User: How can a minibinder grip a surface where acidic side chains surround exposed aromatic and aliphatic ones? The target is a DNA polymerase beta domain protein region from Bacteroidota.

Target sequence: MTRQAFIQAVKQVIQQIDPQAEVWLFGSQARGDARPDSDWDFLMLTDMPVDRRFKYAVWDRLNDLELDAERVISTRIHNKTQWHQLAVTDLYQTVQQEGKRL

Starting binder: SREFIERLAAAFKALKRRVRRVRRAVRRDPGSEELRRALAELRVLIREGSRALHESQDQVDAEARQ

The predicted pose of the binder on its target:
């Protein structure tokens, strides 16, 4: 599976759960300095309630994809409105500096 | 702690590699009910481990936020 096909598959899984979700790639895969065994770091921003049950549904579907694609996916999930209130965090700054909206 | 989470993540990556080898074996012998059942059980363990790792990462992120 190519890089672009994998990125599209992740986006599709997320947007099947929430068609209005924003999906961002960040970390070493976005910077271009990834090692062969580096994780794939994604951010999902959603207007849906972000509780444990919602996060489990997202992580479970992405876990199935990562086994099929032979890649490691790490996904952070936040509410769109609350995300902007996290501007002081390292995660927010990293996504702002190097993130790629998919 | 981040070091503990990183160690768990590394061990979990090794487990996922073993699961992928089983998946390839199932693809080579698709008639094996025993291999398909073993794969299904391993996928449940992978799902549970992934949830635990993600929750641990969320906890560390929340502590660093404040």
């Amino acid at each position: 599976m190519t890089r672009q096909a994998f990125i599209q598959a992740v986006k599709q899984v997320i947007q099947q759960i929430d068609p209005q979700a924003e999906v961002w790639l960040f970390g070493s895969q976005a910077r271009g300095d990834a090692r062969p065994d580096s994780d794939w770091d994604f951010l999902m921003l959603t207007d849906m309630p972000v509780d444990r049950r919602f996060k489990y549904a997202v992580w479970d579907r992405l876990n199935d994809l990562e086994l099929d694609a032979e890649r490691v996916i790490s996904t952070r999930i936040h509410n769109k409105t609350q995300w902007h209130q996290l501007a002081v965090t390292d995660l927010y700054q990293t996504v702002q500096q190097e993130g790629k909206r998919l | 702690s981040r070091e503990f989470i990183e160690r768990l993540a590394a061990a979990f990556k090794a487990l996922k590699r073993r699961v992928r080898r089983v998946r390839r074996a199932v693809r080579r012998d698709p008639g094996s009910e025993e291999l398909r059942r073993a794969l299904a059980e391993l996928r449940v363990l992978i799902r549970e481990g992934s949830r635990a790792l993600h929750e641990s990462q969320d906890q560390v992120d929340a502590e660093a936020r404040q």

Expert: It has to complement the charges while covering the nonpolar patches, here using two helices. Every structure and outcome below is computed, and none is measured. Each variant is compared with the parent sequence, meaning the best design so far.

User: What do Arg20→Phe, Arg43→Ile and Arg47→Met do together?

Expert: Arg20, on the binder's first helix, rests against target Glu70. On the second, Arg43 and Arg47 form salt bridges with target Asp64, and Arg47 also touches Asp60. The set is predicted to be harmless but no better, so the parent sequence stays. Phe20 spreads over target Glu66, Leu67 and Glu70 through Val72, Ile43 meets Leu67, and Met47 retains Asp60. Added packing may offset the lost salt bridges.

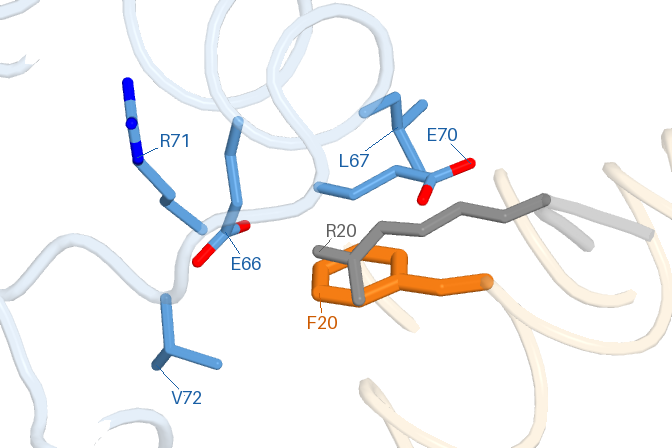
Arg20→Phe, with the old side chain gray, the new one orange, and target Glu66, Leu67, Glu70, Arg71 and Val72 blue. Each close-up shows one of several predicted models, with close polar atoms joined by dashes; the text follows the consensus of the predictions, so the two can differ.

User: What about Arg51→Lys?

Expert: Arg51, on the second helix, lies against target Tyr56 and pairs with Asp60. Lysine is expected to hurt, and the variant cannot be placed reliably. Since the charge is unchanged, arginine's reach or flat guanidinium group probably matters.

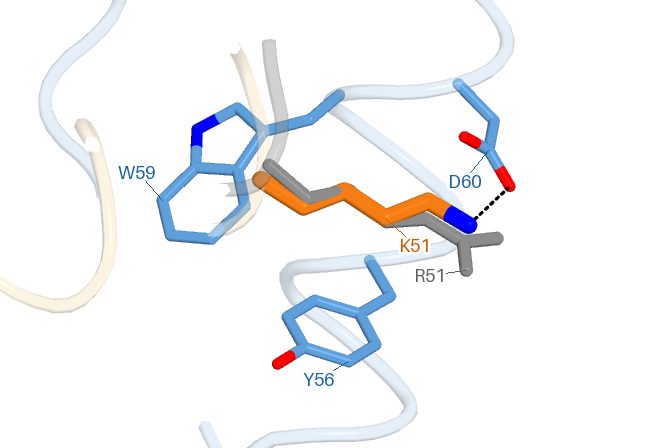
Arg51→Lys beside target Tyr56, Trp59 and Asp60.

User: And Ile46→Ser?

Expert: Ile46, on the second helix, only grazes target Asn63 and Leu67. The modelled interface improves, and Ser46 enters the parent sequence. It hydrogen-bonds to target Asn63, while binder Val19, Ser50 and His54 gain packing against Leu67, Asn63 and Thr75, respectively. A small polar residue may let the helices settle closer, although binder Lys13 loses a hydrogen bond and Arg43 its salt bridge.

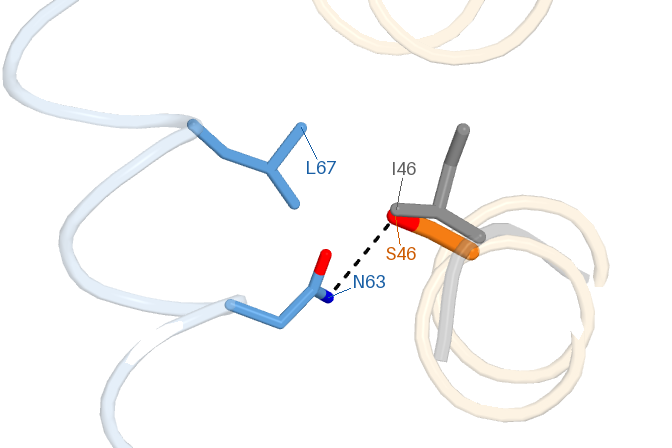
Ile46→Ser beside target Asn63 and Leu67.

User: How does Arg51→Phe with Gln57→Ser fare?

Expert: Arg51 engages target Tyr56 and Asp60, while Gln57, farther along the helix, brushes target Ser74 and Arg76. The pair is predicted to be very damaging, leaving no dependable binding geometry. Phenylalanine cannot pair with Asp60, a plausible cause, though Ser57 may contribute.

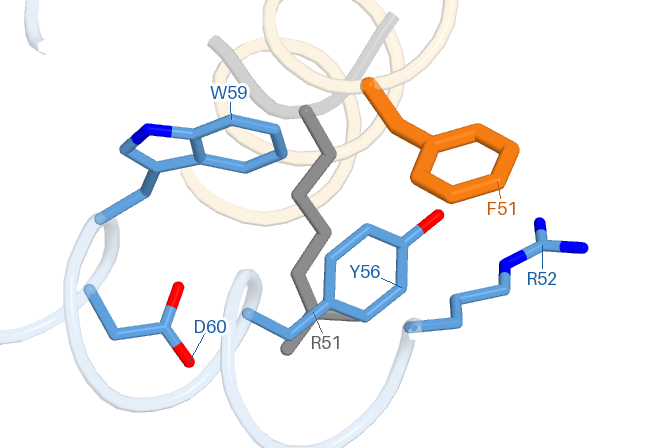
Arg51→Phe among target Arg52, Tyr56, Trp59 and Asp60.

User: What happens with Glu55→Pro?

Expert: Glu55, on the second helix, pairs with target Arg52, hydrogen-bonds to Tyr56 and leans on both Tyr56 and Trp59. Proline is expected to hurt badly. No trustworthy complex emerges, perhaps because proline, lacking a backbone amide hydrogen, disrupts the helix.

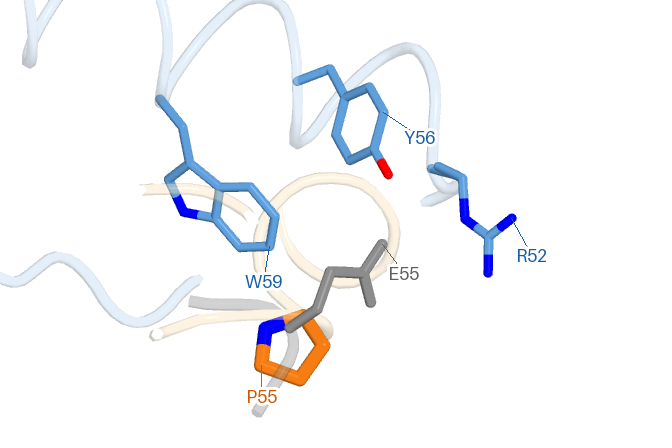
Glu55→Pro laid onto the parent's pose, with target Arg52, Tyr56 and Trp59.

User: And Phe12→Leu with Val19→Phe?

Expert: Both sit on the first helix, where Phe12 skims target Asn63 and Val19 touches Leu67. The modelled interface improves greatly, and both are carried forward. Leu12 makes no consistent target contact, and Phe19 lies against Leu67. Binder Ser46 also reaches Leu67 and Arg43 regains target Asp64, while Arg47 loses a salt bridge to Asp60. The larger ring may cover Leu67 better, but neither substitution is tested alone.

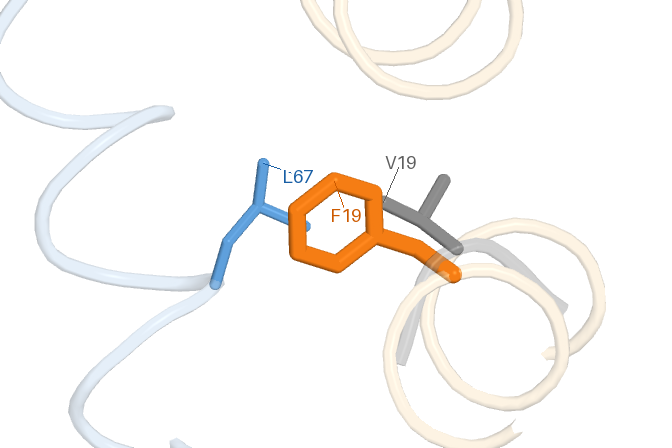
Val19→Phe beside target Leu67.

User: What of Arg47→Tyr, His54→Leu and Asp61→Glu?

Expert: Along the second helix, Arg47 contacts target Asp60 and Asp64, and Asp61 pairs with target Arg76. His54 touches target Trp59 and Thr75, hydrogen-bonding to the latter's backbone. The combination is predicted to be very harmful, with no reliable placement. Tyrosine lacks the charge and leucine the hydrogen-bonding group, but the blame cannot be apportioned.

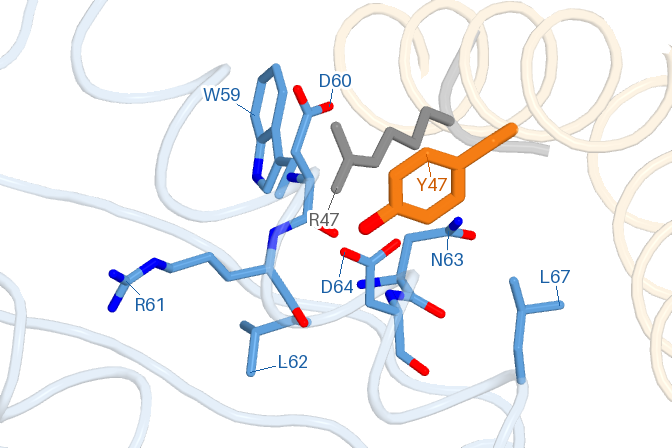
Arg47→Tyr laid onto the parent's pose, near target Asp60, Asn63 and Asp64.

User: How about Arg51→Met, Asp61→Thr and Arg65→Val?

Expert: Arg51 and Asp61 pair with target Asp60 and Arg76, and Arg65, near the binder's end, rests on target Leu86 and Thr89. The modelled interface deteriorates sharply. Met51 touches target Tyr56, Trp59 and Asp60, Thr61 hydrogen-bonds to Arg76, and Val65 keeps only Leu86. These contacts apparently cannot replace the salt bridges, and binder Ser46 loses its partners too.

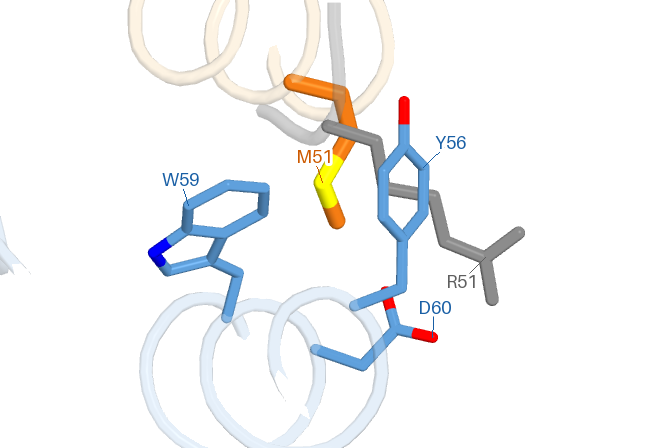
Arg51→Met beside target Tyr56, Trp59 and Asp60.

User: And Arg23→Met with Arg51→Val?

Expert: Arg23, on the first helix, pairs with target Asp68 and hydrogen-bonds to the Leu67 backbone; Arg51 holds target Tyr56 and Asp60. This variant is predicted to be highly damaging. The binder shifts, Met23 finds no lasting partner, and Val51 touches target Tyr56 and Trp59 but not Asp60. Removing a charged anchor from each helix is a likely cause.

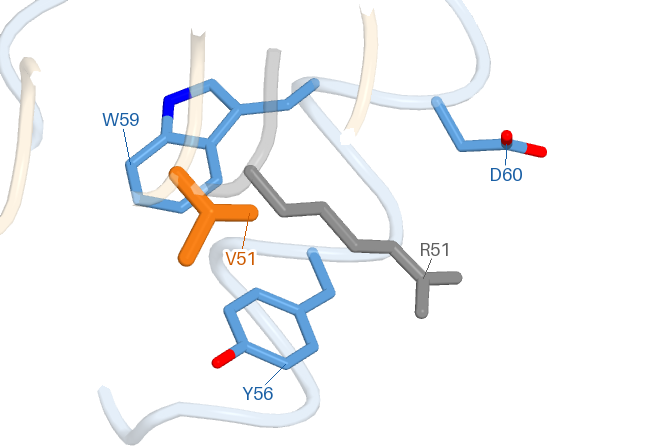
Arg51→Val beside target Tyr56, Trp59 and Asp60.

User: What does His54→Glu do?

Expert: His54 sits against target Trp59 and bonds to the Thr75 backbone. Glutamate is expected to hurt severely. It keeps Trp59 and gains a salt bridge to target Lys55, but loses Thr75. That backbone probably needs a hydrogen-bond donor, which a carboxylate cannot supply.

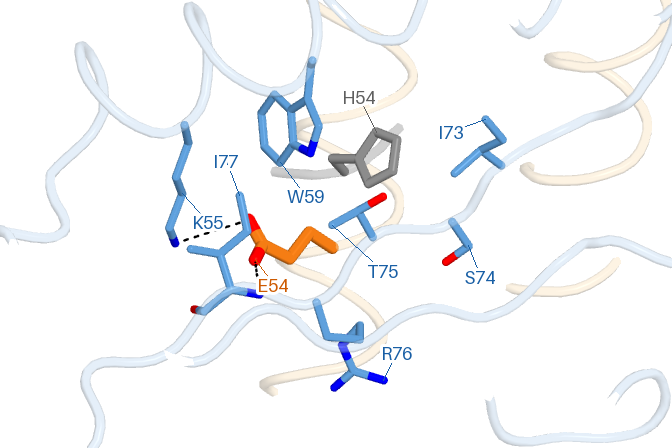
His54→Glu near target Lys55, Trp59 and Thr75.

User: And Gln57→Lys?

Expert: Gln57 makes only glancing contact with target Arg76. Lysine is predicted to be tolerated, without benefit, and is not kept. It pairs with target Asp39 and hydrogen-bonds to Ser74, while binder Arg23 loses its backbone bond to Leu67. The gains and losses may cancel.

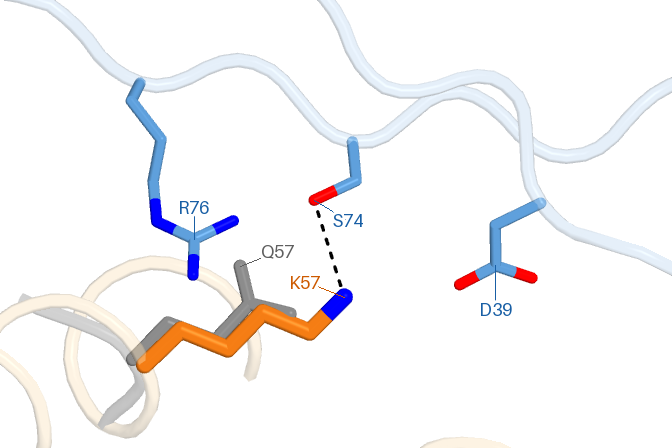
Gln57→Lys with target Asp39, Ser74 and Arg76.

User: What about Ser46→Arg with Arg51→His?

Expert: Ser46 bonds to target Asn63 and touches Leu67, and Arg51 spans target Tyr56 and Asp60. Here the modelled interface deteriorates greatly. Arg46 pairs with target Glu66 and bonds to the Asn63 backbone, while His51 touches Tyr56 and Trp59 and hydrogen-bonds to Asp60. That bond may be a poor replacement for a salt bridge, or bulk at binder position 46 may interfere.

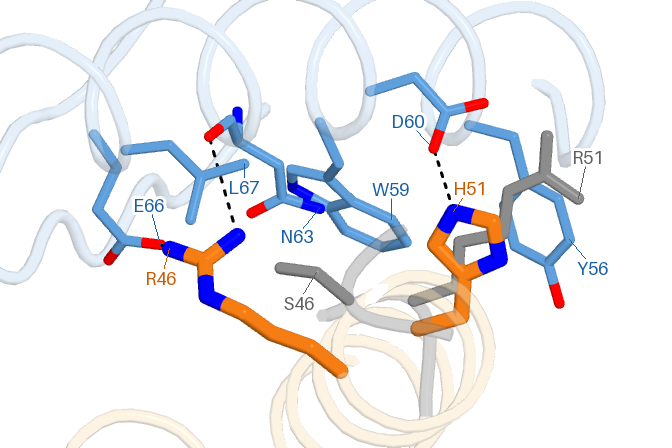
Arg51→His and Ser46→Arg with target Tyr56, Trp59, Asp60, Asn63, Glu66 and Leu67.

User: How does Glu55→Met fare?

Expert: Glu55 has polar links to target Arg52 and Tyr56 and lies against Tyr56 and Trp59. Methionine is predicted to be harmless, and the parent sequence is unchanged. It keeps the aromatic contacts without the polar links, suggesting that packing from an intact helix matters more here than charge.

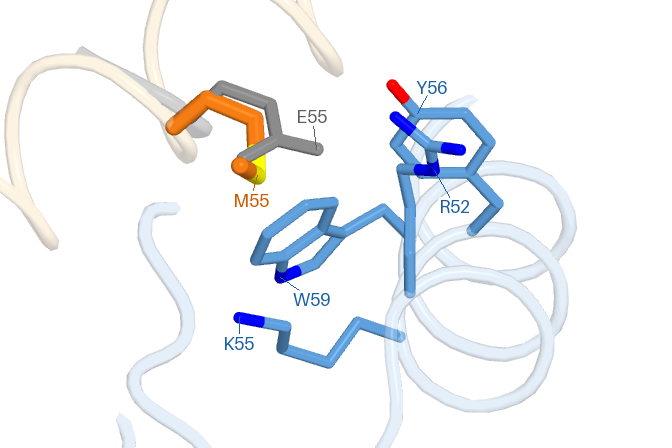
Glu55→Met among target Arg52, Lys55, Tyr56 and Trp59.

User: And Arg51→Gly, Glu55→Leu and Asp58→Val?

Expert: Arg51 and Glu55 both touch target Tyr56 and pair with Asp60 and Arg52, respectively. Binder Asp58, a turn onward, pairs with target Lys55 and touches Trp59. The set is predicted to be very harmful, and no credible arrangement results. Lost salt bridges and a helix loosened by glycine could both contribute.

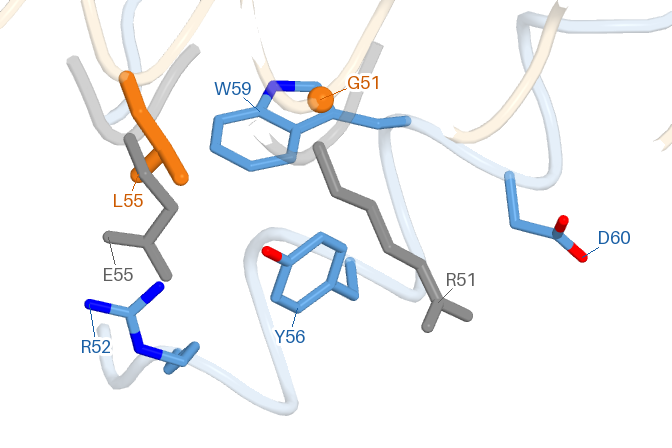
Glu55→Leu and Arg51→Gly with target Arg52, Tyr56, Trp59 and Asp60.

User: What do Leu12→Phe, Lys16→Val and Arg20→Gly do?

Expert: On the first helix, Leu12 has no stable target partner. Lys16 pairs with target Glu66, bonds to Asn63 and touches Leu67, and Arg20 rests on Glu70. Together the substitutions are predicted to be advantageous, and all join the parent sequence. Phe12 meets target Glu66 and Val72, Val16 meets Glu70 and Val72, and Gly20 hardly reaches Glu70. Binder Lys13 gains a bond to the target's Asp37 backbone, and Arg24 a salt bridge to Glu70. Smaller side chains at 16 and 20 may let the helix approach these loops, though no single substitution can be credited.

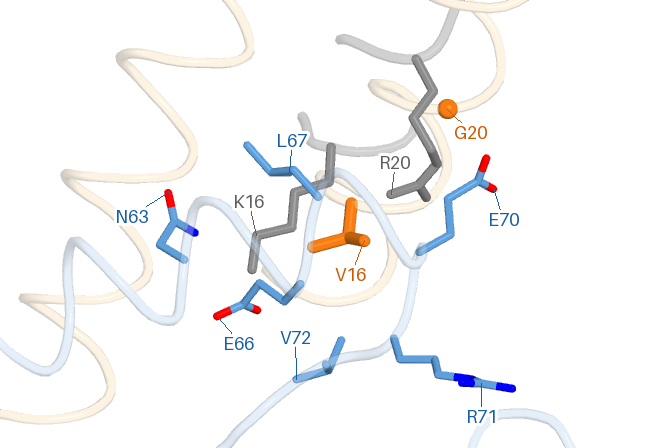
Lys16→Val and Arg20→Gly near target Glu66, Leu67, Glu70 and Val72.

User: How about Arg47→Glu with Gln57→Gly?

Expert: Arg47 touches target Asp60 and pairs with Asp64, while Gln57 now hydrogen-bonds to target Ser74. The pair is expected to hurt greatly, and the binder's position becomes uncertain. Glutamate would probably be repelled by those aspartates, and glycine may weaken the helix.

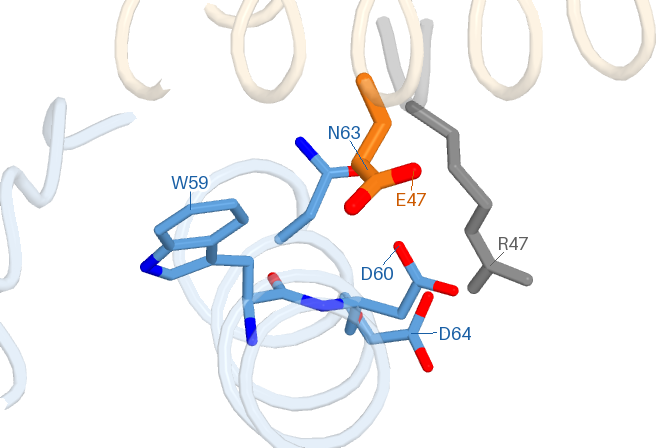
Arg47→Glu laid onto the parent's pose, with target Trp59, Asp60, Asn63 and Asp64.

User: And Phe12→Tyr with His54→Gln?

Expert: Phe12 lies against target Glu66 and Val72; His54 contacts target Trp59, Ser74 and Thr75. The pair is predicted to be tolerated, with no gain, so it is not adopted. Tyr12 adds hydrogen bonds to target Asn63 and Glu66. Gln54 bonds to Trp59 and preserves the Thr75 backbone bond, consistent with a need for a donor there.

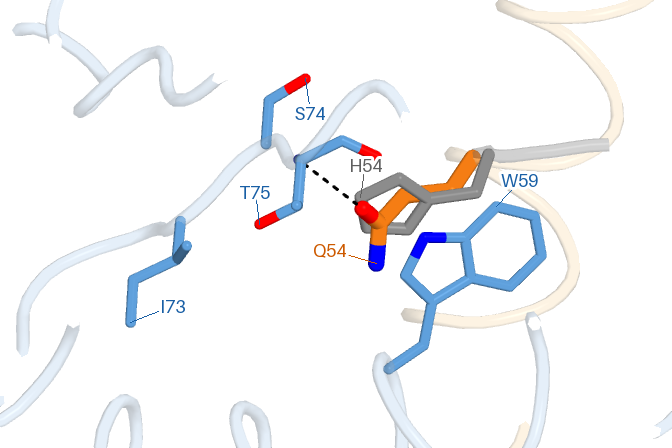
His54→Gln beside target Trp59, Ile73, Ser74 and Thr75.

User: What of Arg23→Met, Arg43→Tyr and Asp58→Glu?

Expert: Arg23 now pairs with target Asp68 and Glu70 and bonds to the Leu67 and Asp68 backbone. Arg43 engages target Asp64 and Leu67, and Asp58 engages target Lys55 and Trp59. The modelled interface deteriorates severely, with no convincing docked structure. Losing positive charge opposite the acidic patch is a plausible cause, though the longer Glu58 could also matter.

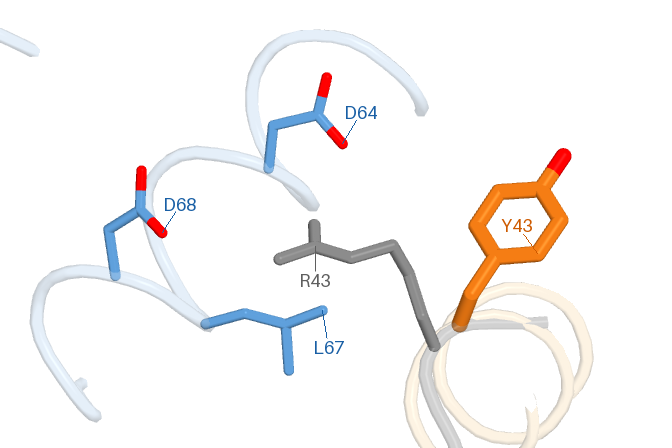
Arg43→Tyr laid onto the parent's pose, with target Asp64, Leu67 and Asp68.

User: Which design ranks highest overall?

Expert: The one carrying Lys16→Val, Val19→Phe, Arg20→Gly and Ile46→Ser, with position 12 back to phenylalanine. Its interface is confidently predicted, and it ranks far above the start.

Final binder: SREFIERLAAAFKALVRRFGRVRRAVRRDPGSEELRRALAELRVLSREGSRALHESQDQVDAEARQ

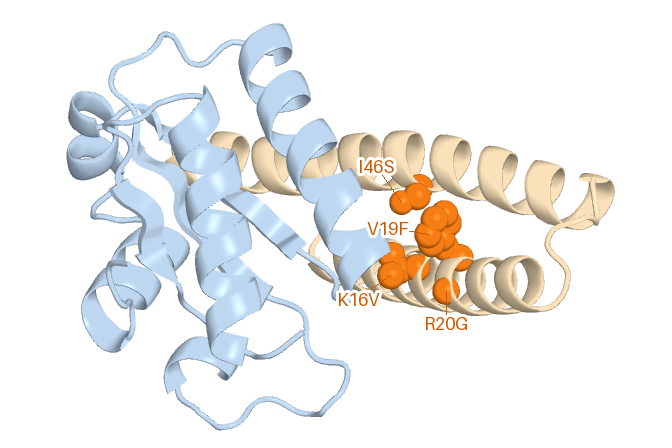
The final complex, with the target pale blue, the binder pale orange, and side chains that differ from the start as orange spheres.

User: What does this target want from a binder?

Expert: The predictions favor positive side chains facing its acidic residues. The clearest case is binder Arg51 opposite target Asp60: every variant replacing it ranks lower, although only lysine is tested alone. Binder Lys13, Arg23, Arg24, Arg43 and Arg47 extend that pattern, though the last two can turn nonpolar alongside Phe20. Binder Asp58 and Asp61 answer target Lys55 and Arg76.

They also favor a hydrogen-bond donor at binder position 54, such as histidine or glutamine, and a small polar residue at 46. Position 55 accepts glutamate or methionine against target Tyr56 and Trp59. On the first helix, the favored combination has Phe12 and Val16 over target Val72, Phe19 over Leu67, and glycine at 20.

They disfavor proline at 55, a negative charge at 54 and probably at 47, and trading the salt bridge at 51 for nonpolar contact.